# A nanobody against an RloB domain-containing protein

The starting design is a nanobody set against a largely helical surface of an RloB domain-containing protein from Brevundimonas. Every structure here is computed, and every outcome is a prediction with no experiment behind it.

Target sequence: MSRRPAHIPQRVPIFVACEGDSEAAYVSFLRALADDANLPVHIHIEPFPAGVGDPLARVERAKLRLRQLRLQRGVFGRRFILLDSDQLELARDRGERAVRLAHQEGIELIWQRPCHEAFLLRHLPHRADRHPASARDALRVLQRDWETYAKPMTRLQLAARLDLESVYRAARVEPDLATLLRVIGLTGFE

Starting nanobody: QVQLQESGGGLVQAGGSLRLSCAVSGSSISFHLLDWYRQAPGKQRELVASLGIYGSTKYADSVKGRFTITRDNAKNTVYLQMNSLKPEDTAVYYCHAFLVYRSPGYDSLSYWGQGTQVTVSS

Predicted starting complex, target first:
């Protein structure tokens, strides 16, 4: 048991925007892991409506929400958005504008390559090296290895299959996830 | 810091072939949007070929069927194979990278090489 210094550190406020209910459940699962580890973070989960918008629209919406939340509660220390990378090339000009806007606003992008299901697949034992070529292939392969997987998953359904070791396994091959985990303080993958 | 260095230019007869290389340092190309541009004397710089993260390609109409953009992630290098070259292809060729993944604090997302001269004689 490590003893903290006399100074009690502030909770680190972290903003994480999520495209849909499944991603929000995943970040809620990470928040539960951080709470179980008694880490000094506050994770604000900002879910967007599913099935609407592209990466640029999502970054623009996050910018607006961060402005609104600043008025109510102050500035977040770090700001993240989970995005599917297969959407980047659907409208390349808008994808580049999304990346430029995120950079300008100090918003860090967490790319799920090509999509959320492939990201989750790499959490499973012996699957960290899997790179399905499409969202359709990713879902098919994920459901083969995770037979109860159904969109959307709840935090509890994720916790029934995934644990801290699963998250650390994924972080070793997902640089953007690794960045988020370091900010949270979940660093056992290193 | 991302740096791009082109090579493989030179003088070639019409109908010939060249392969341009663009070596990238300071970042992995696996997360870049990669392009080749060219600029002929007295003309504006024009897009020649684009390569997306998942391998999609786009070409200027003037080079379709003759030019091919590829990458080698292990060598961190992008290539432009130019076949059936014409005098109209004479230009300085530039490699361009747009950084999709980046850490906070970088000021630029767009990086250019210095260019390599291609001259096609009749």
């Amino acid at each position: 048991m490590s003893r903290r210094p006399a100074h009690i550190p502030q909770r680190v406020p972290i903003f994480v925007a999520c495209e849909g209910d499944s991603e929000a459940a995943y970040v809620s699962f990470l928040r539960a892991l951080a709470d179980d580890a008694n880490l000094p973070v506050h994770i604000h989960i900002e879910p967007f409506p599913a099935g609407v918008g592209d990466p640029l629209a999502r970054v623009e919406r996050a910018k607006l929400r961060l402005r609104q939340l600043r008025l109510q509660r102050g500035v977040f220390g770090r700001r993240f958005i989970l995005l599917d990378s297969d959407q980047l090339e659907l409208a390349r000009d808008r994808g580049e504008r999304a990346v430029r806007l995120a950079h300008q606003e100090g918003i860090e992008l967490i790319w799920q390559r090509p999509c959320h299901e492939a990201f989750l697949l790499r959490h499973l034992p012996h699957r960290a090296d899997r790179h399905p070529a499409s969202a359709r292939d990713a879902l098919r392969v994920l459901q083969r290895d995770w037979e109860t997987y159904a969109k959307p998953m709840t935090r509890l359904q994720l916790a029934a299959r995934l644990d801290l070791e699963s998250v650390y396994r994924a972080a070793r091959v997902e640089p953007d996830l690794a960045t988020l985990l370091r900010v949270i303080g979940l660093t056992g993958f290193e | 810091q991302v740096q791009l260095q082109e090579s493989g230019g030179g003088l070639v007869q019409a109908g010939g072939s060249l392969r341009l290389s663009c070596a990238v340092s300071g970042s992995s190309i696996s997360f870049h949007l990669l392009d080749w541009y060219r600029q002929a004397p007295g003309k504006q710089r024009e897009l020649v070929a684009s390569l997306g993260i998942y391998g999609s390609t786009k070409y200027a109409d003037s080079v379709k069927g003759r030019f091919t953009i590829t990458r080698d992630n292990a060598k961190n290098t992008v290539y432009l194979q130019m076949n059936s070259l014409k005098p109209e292809d004479t230009a300085v060729y530039y490699c361009h990278a747009f950084l999709v993944y980046r850490s906070p604090g970088y000021d630029s997302l767009s990086y250019w090489g210095q260019g390599t001269q291609v001259t096609v004689s009749s």

Numbering is sequential along each chain and follows no antibody scheme.

In the binder's CDR1, F31 rests against target R113, L33 lies against R92 and E96, and D35 forms a salt bridge with R92. In CDR2, the backbones of I53 and Y54 hydrogen-bond to target E89, and Y54 also hydrogen-bonds to S85. CDR3 sets F98 against target E96, V99 and R100, V100 against L88 and W111, Y101 against D176, R102 against H103, and L109 against V99, R100 and H103.

Each trial mutates the template, the best design so far, and is compared with it.

## 1. L33F

Were the binder to take on L33F, the predicted result would be a large improvement in binding. Phenylalanine keeps leucine's contacts with target R92 and E96 and also reaches L88. Its broad ring probably covers more of the nonpolar surface formed by L88 and the stems of the charged side chains. L33F enters the template.

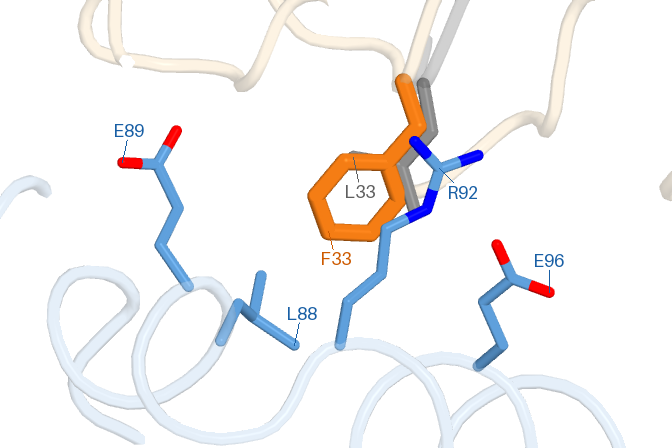
L33F beside target L88, E89, R92 and E96, with the old side chain gray, the new one orange and target residues blue. These views use one predicted model apiece and draw its polar contacts as dashes; the description keeps to bonds found in a majority of the models.

## 2. F98H and R102Y

With F98H and R102Y in place, the binder is predicted to underperform the template by far. In the template, F98 lies against target E96, V99 and R100, while R102 only grazes E108. The variant cannot be placed reliably, so its contacts are unknown. A smaller, polar ring at 98 is a plausible cause, but the two mutations cannot be separated. Neither is kept.

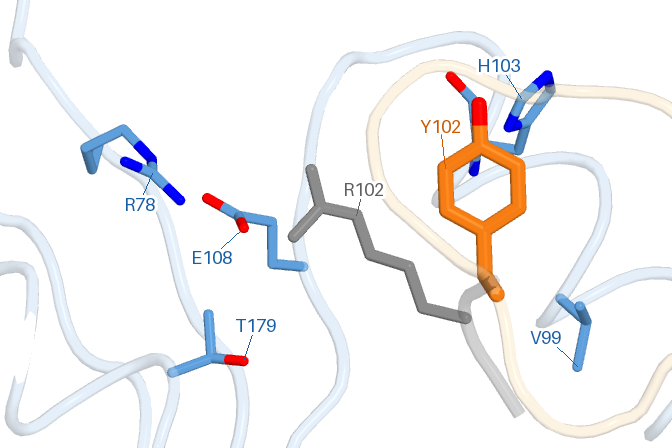
R102Y, laid onto the earlier design's pose, with target R78, V99, H103, E108 and T179.

## 3. F98R

Under F98R, the modelled affinity moves sharply downward. Again no dependable pose emerges, and this time position 98 alone is responsible. Arginine might pair with target E96, but it would also bring positive charge near R100 and remove the ring covering V99. The site appears to need nonpolar bulk, and F98 stays.

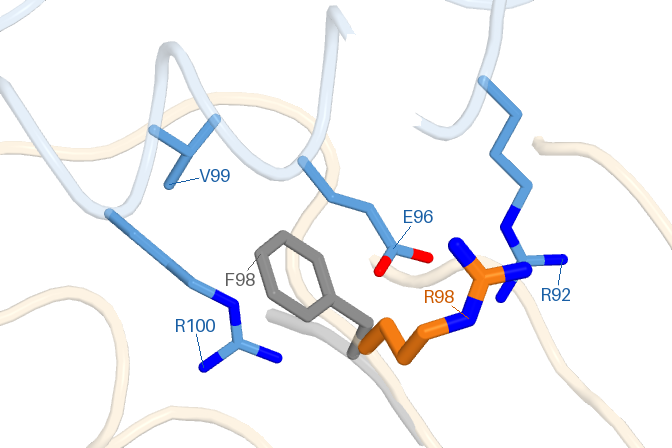
F98R, laid onto the earlier design's pose, with target R92, E96, V99 and R100.

## 4. Y101L and S110M

It would seem that Y101L with S110M leaves predicted affinity about where it was. The template's Y101 leans on target W111 and R113, whereas leucine only skims these, P175 and D176. Position 110 brushes target R100 as either serine or methionine, and binder S56 gains a backbone hydrogen bond to E89. Unless the effects cancel, neither side chain contributes much. The template is unchanged.

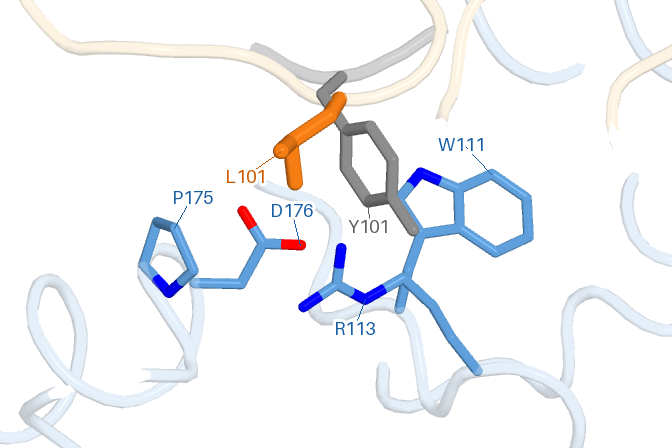
Y101L with target W111, R113, P175 and D176.

## 5. L109F

Were the binder to adopt L109F, the computed result would be better binding. Both side chains meet target V99, R100 and H103, so the gain presumably comes from a larger, flatter group covering the same patch more fully. It comes despite the loss of a backbone hydrogen bond from binder V100 to target W111. L109F joins L33F in the template.

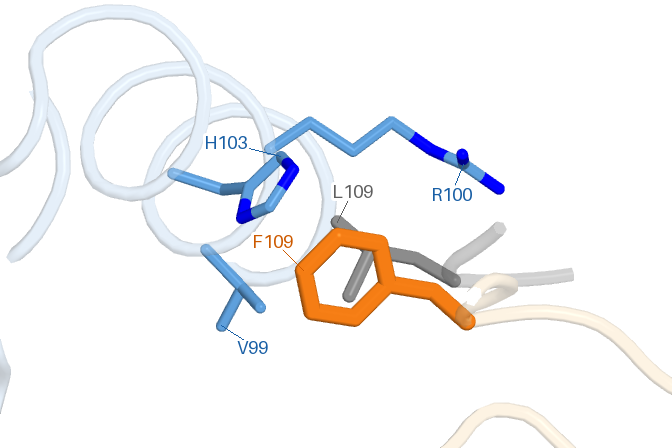
L109F with target V99, R100 and H103.

## 6. I53V

With I53V in place, the binder is expected to roughly match the template. Position 53 holds target E89 through its backbone, which valine does equally well, and binder V100 regains its bond to W111. Removing one carbon from this branched side chain seems to cost little here. The mutation is not retained.

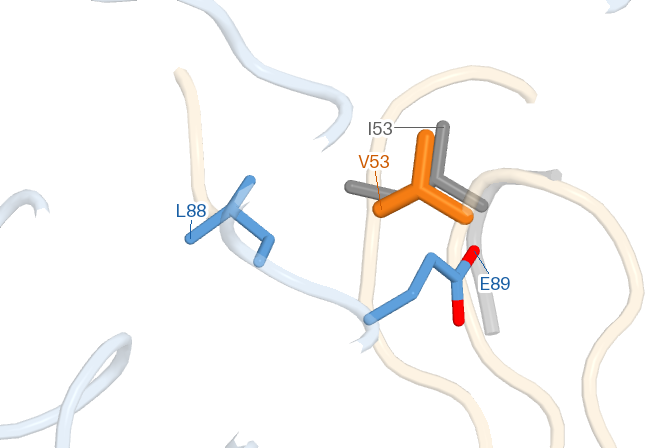
I53V with target L88 and E89.

## 7. I53V and Y101F

Under I53V and Y101F together, predicted affinity moves downward. Position 53 keeps its backbone bond to target E89, and the bond from binder V100 to W111 returns. Y101 lies against target P175 and D176 in this template, but phenylalanine settles against S85, W111 and R113 instead.

Since I53V alone is neutral, the loss points to Y101F, at least in this pairing. Without its hydroxyl, the ring may favor a position that suits the interface less. Both mutations are dropped.

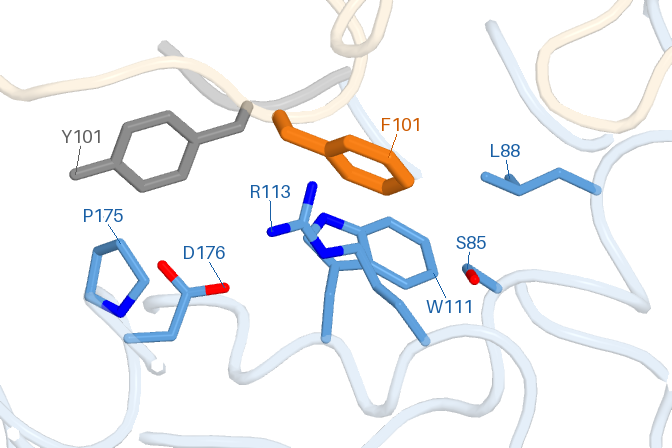
Y101F with target S85, L88, W111, R113, P175 and D176.

## 8. F33Y and Y101N

It would seem that F33Y with Y101N leaves modelled affinity higher. Tyrosine at 33 preserves the ring's contacts with target L88, R92 and E96 and adds a hydrogen bond to the L88 backbone. Asparagine at 101 gives up the packing against P175 and D176, and only brushes R113 and D176.

Elsewhere, binder F31 and I53 close onto target L88 and the G55 backbone bonds to E89, while binder R102 loses its hydrogen bond to H103. The new bond from Y33 is an attractive explanation, but neither mutation is tested alone. Both enter the template.

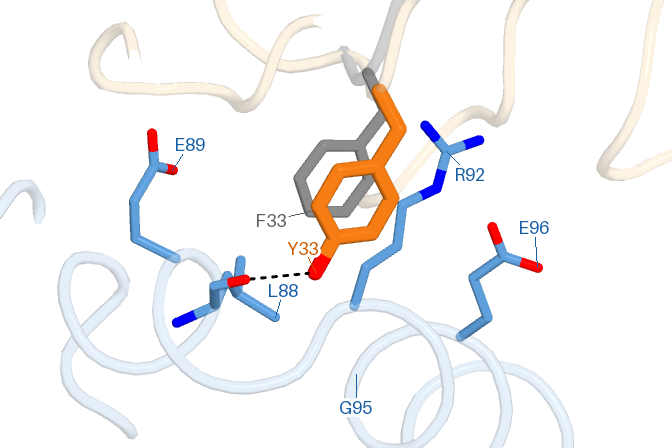
F33Y with target L88, E89, R92, G95 and E96.

## 9. I53S and R102Y

Were the binder to take on I53S and R102Y, the expected result would be a loss of binding. Serine keeps the backbone bond to target E89 but loses isoleucine's contact with L88, and binder G55 lets go of E89. Tyrosine at 102 settles against target H103, which arginine only grazed. Weaker CDR2 contacts may outweigh that addition, though either mutation could be responsible. The template stands.

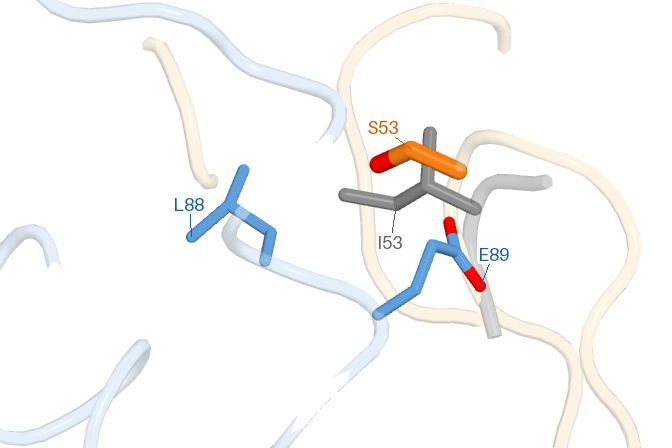
I53S with target L88 and E89.

## 10. Y33L

With Y33L in place, the binder is predicted to fall far behind the template. Leucine still touches target L88 and R92, but loses E96 and the hydrogen bond to the L88 backbone. Binder F31 slips from S85, L88 and W111 toward P175, and new contacts from I53 to target R113 and from V100 to W111 do not compensate. Together with trial 1, this suggests that a ring at 33 both covers the helix and helps seat its neighbors. Y33 stays.

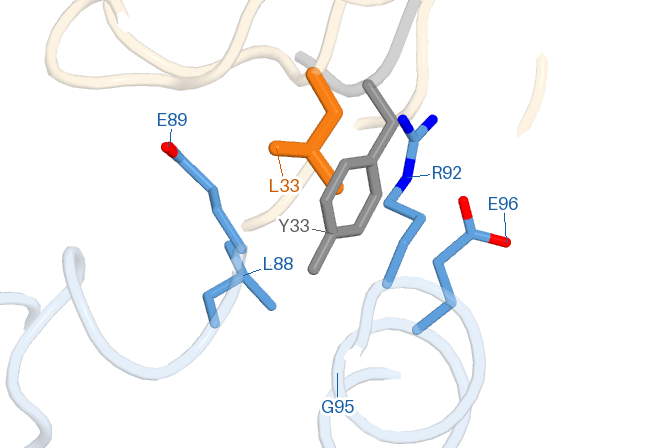
Y33L with target L88, E89, R92, G95 and E96.

## 11. F31W

Under F31W, the computed affinity declines. Phenylalanine nestles among target S85, L88, W111 and R113, while tryptophan retains only R113. The double ring is probably too large for the space, so a bigger side chain ends up touching less. F31 is kept.

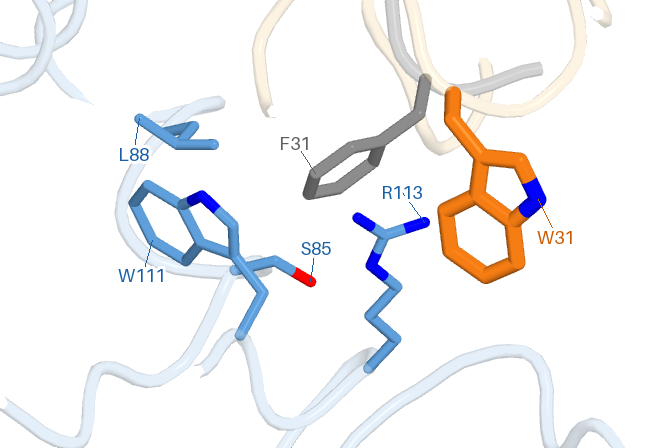
F31W with target S85, L88, W111 and R113.

## 12. G52K

It would seem that G52K leaves predicted affinity lower. Glycine scarcely meets target E89, whereas lysine lies along it and hydrogen-bonds to its backbone, without forming a salt bridge. Meanwhile binder G55 loses its backbone bond to E89, and S56 no longer rests against it. The added side chain appears to disturb the loop's existing hold, and G52 remains.

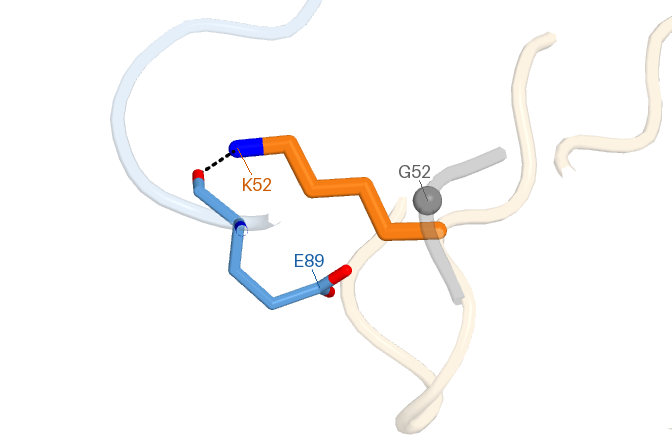
G52K with target E89.

## 13. G55N

Were the binder to adopt G55N, predicted binding would be essentially unchanged. Glycine and asparagine make the same backbone hydrogen bond to target E89, and the new side chain adds no contact. Asparagine accommodates many of the turn conformations that glycine favors, which may explain the tolerance. The template keeps G55.

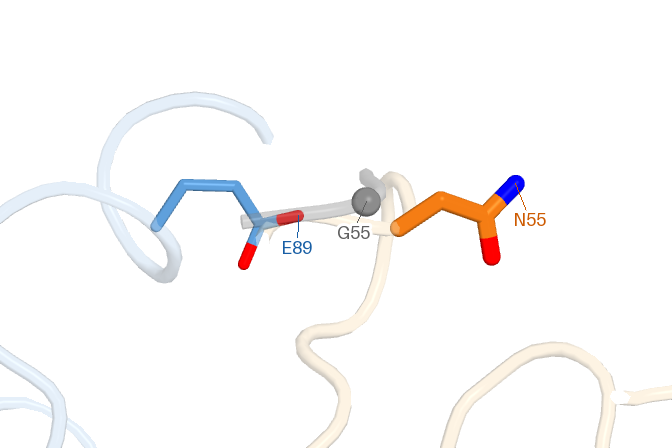
G55N with target E89.

## 14. I53L and R102V

With I53L and R102V in place, the binder is modelled to underperform the template. Leucine preserves the backbone bond to target E89, but both it and binder F31 lose contact with L88. Position 102 trades a glancing touch on target H103 for one on V99, and binder V100 regains its bond to W111. Leucine's different branching may fit less well beside L88, although R102V could share the cost. Neither is carried forward.

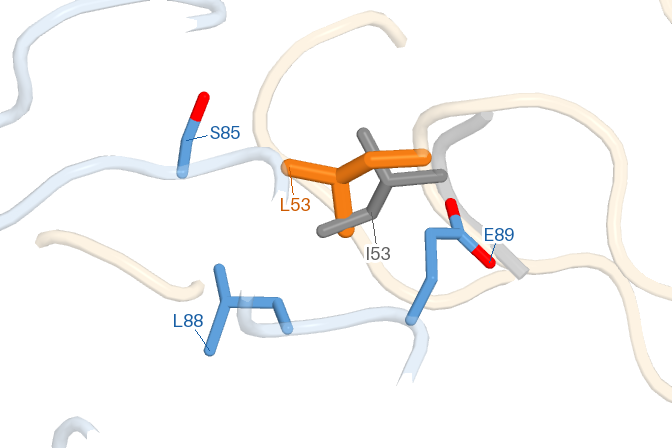
I53L with target S85, L88 and E89.

## 15. F98T

Under F98T, the expected affinity drops steeply. Phenylalanine spans target E96, V99 and R100, but threonine reaches only E96. Binder V100 also stops packing against target W111, although its backbone bond returns. As with arginine and histidine, the likely problem is the loss of a broad nonpolar face. F98 stays.

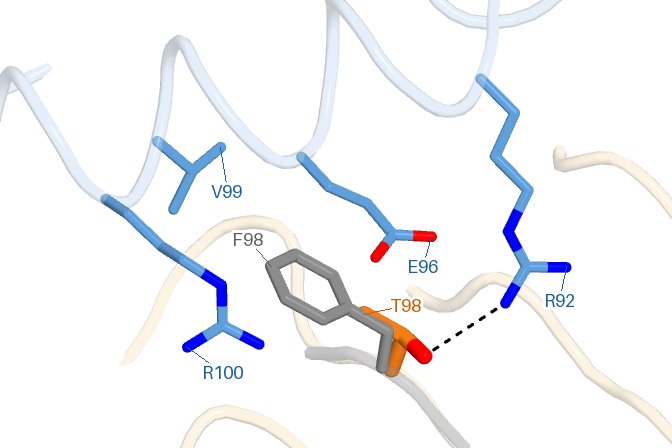
F98T with target R92, E96, V99 and R100.

## 16. I53Y

It would seem that I53Y leaves predicted affinity much lower. Tyrosine keeps the backbone bond to target E89 but lies against S85 instead of L88. Binder F31 leaves S85, L88 and W111 for P175, as though crowded out by the new ring. Hydrogen bonds regained from binder V100 to target W111 and from R102 to H103 do not offset this. I53 is retained.

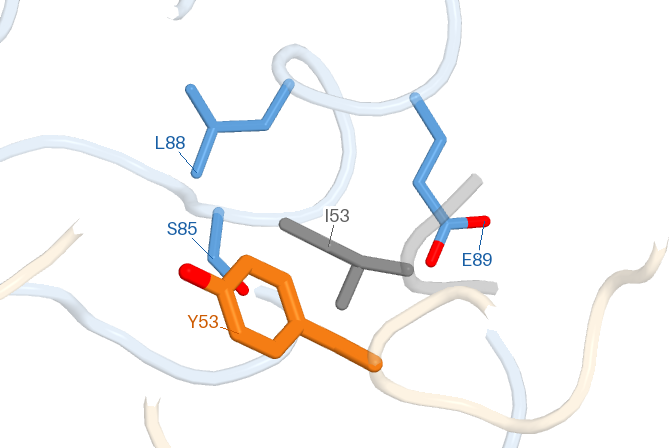
I53Y with target S85, L88 and E89.

## The final design

The best design is the template from trial 8, carrying L33Y, Y101N and L109F relative to the start. It is predicted to bind far better than the starting nanobody, and its interface is modelled with confidence.

Final nanobody: QVQLQESGGGLVQAGGSLRLSCAVSGSSISFHYLDWYRQAPGKQRELVASLGIYGSTKYADSVKGRFTITRDNAKNTVYLQMNSLKPEDTAVYYCHAFLVNRSPGYDSFSYWGQGTQVTVSS

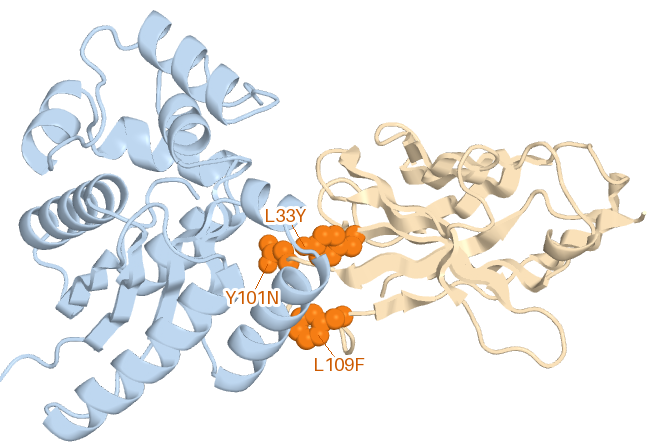
The final complex, with the target pale blue, the binder pale orange and side chains that differ from the start as orange spheres.

## What this target wants

The predictions favor aromatic rings laid over the target's helical face. Binder position 33 prefers a ring across target L88, R92 and E96, and tyrosine there can also bond to the L88 backbone. Phenylalanine suits positions 98 and 109, over target V99 and R100. Binder D35 pairs with target R92 and V100 covers L88 and W111, though neither is varied.

Around target L88, the models favor fit over size: phenylalanine at binder 31 and a compact, branched side chain such as isoleucine at 53. CDR2 holds target E89 largely through the backbone of residues 53 to 56, with glycine preferred to lysine at 52 and Y54 bonding to target S85. Binder positions 101, 102 and 110 look peripheral, although changes there are not always free.

The predictions argue against small or charged residues at 98, leucine at 33, tryptophan at 31 and tyrosine at 53. They also discourage trading the packing around L88 for outlying hydrogen bonds, such as those to target W111 and H103, which appear in several designs expected to bind less well.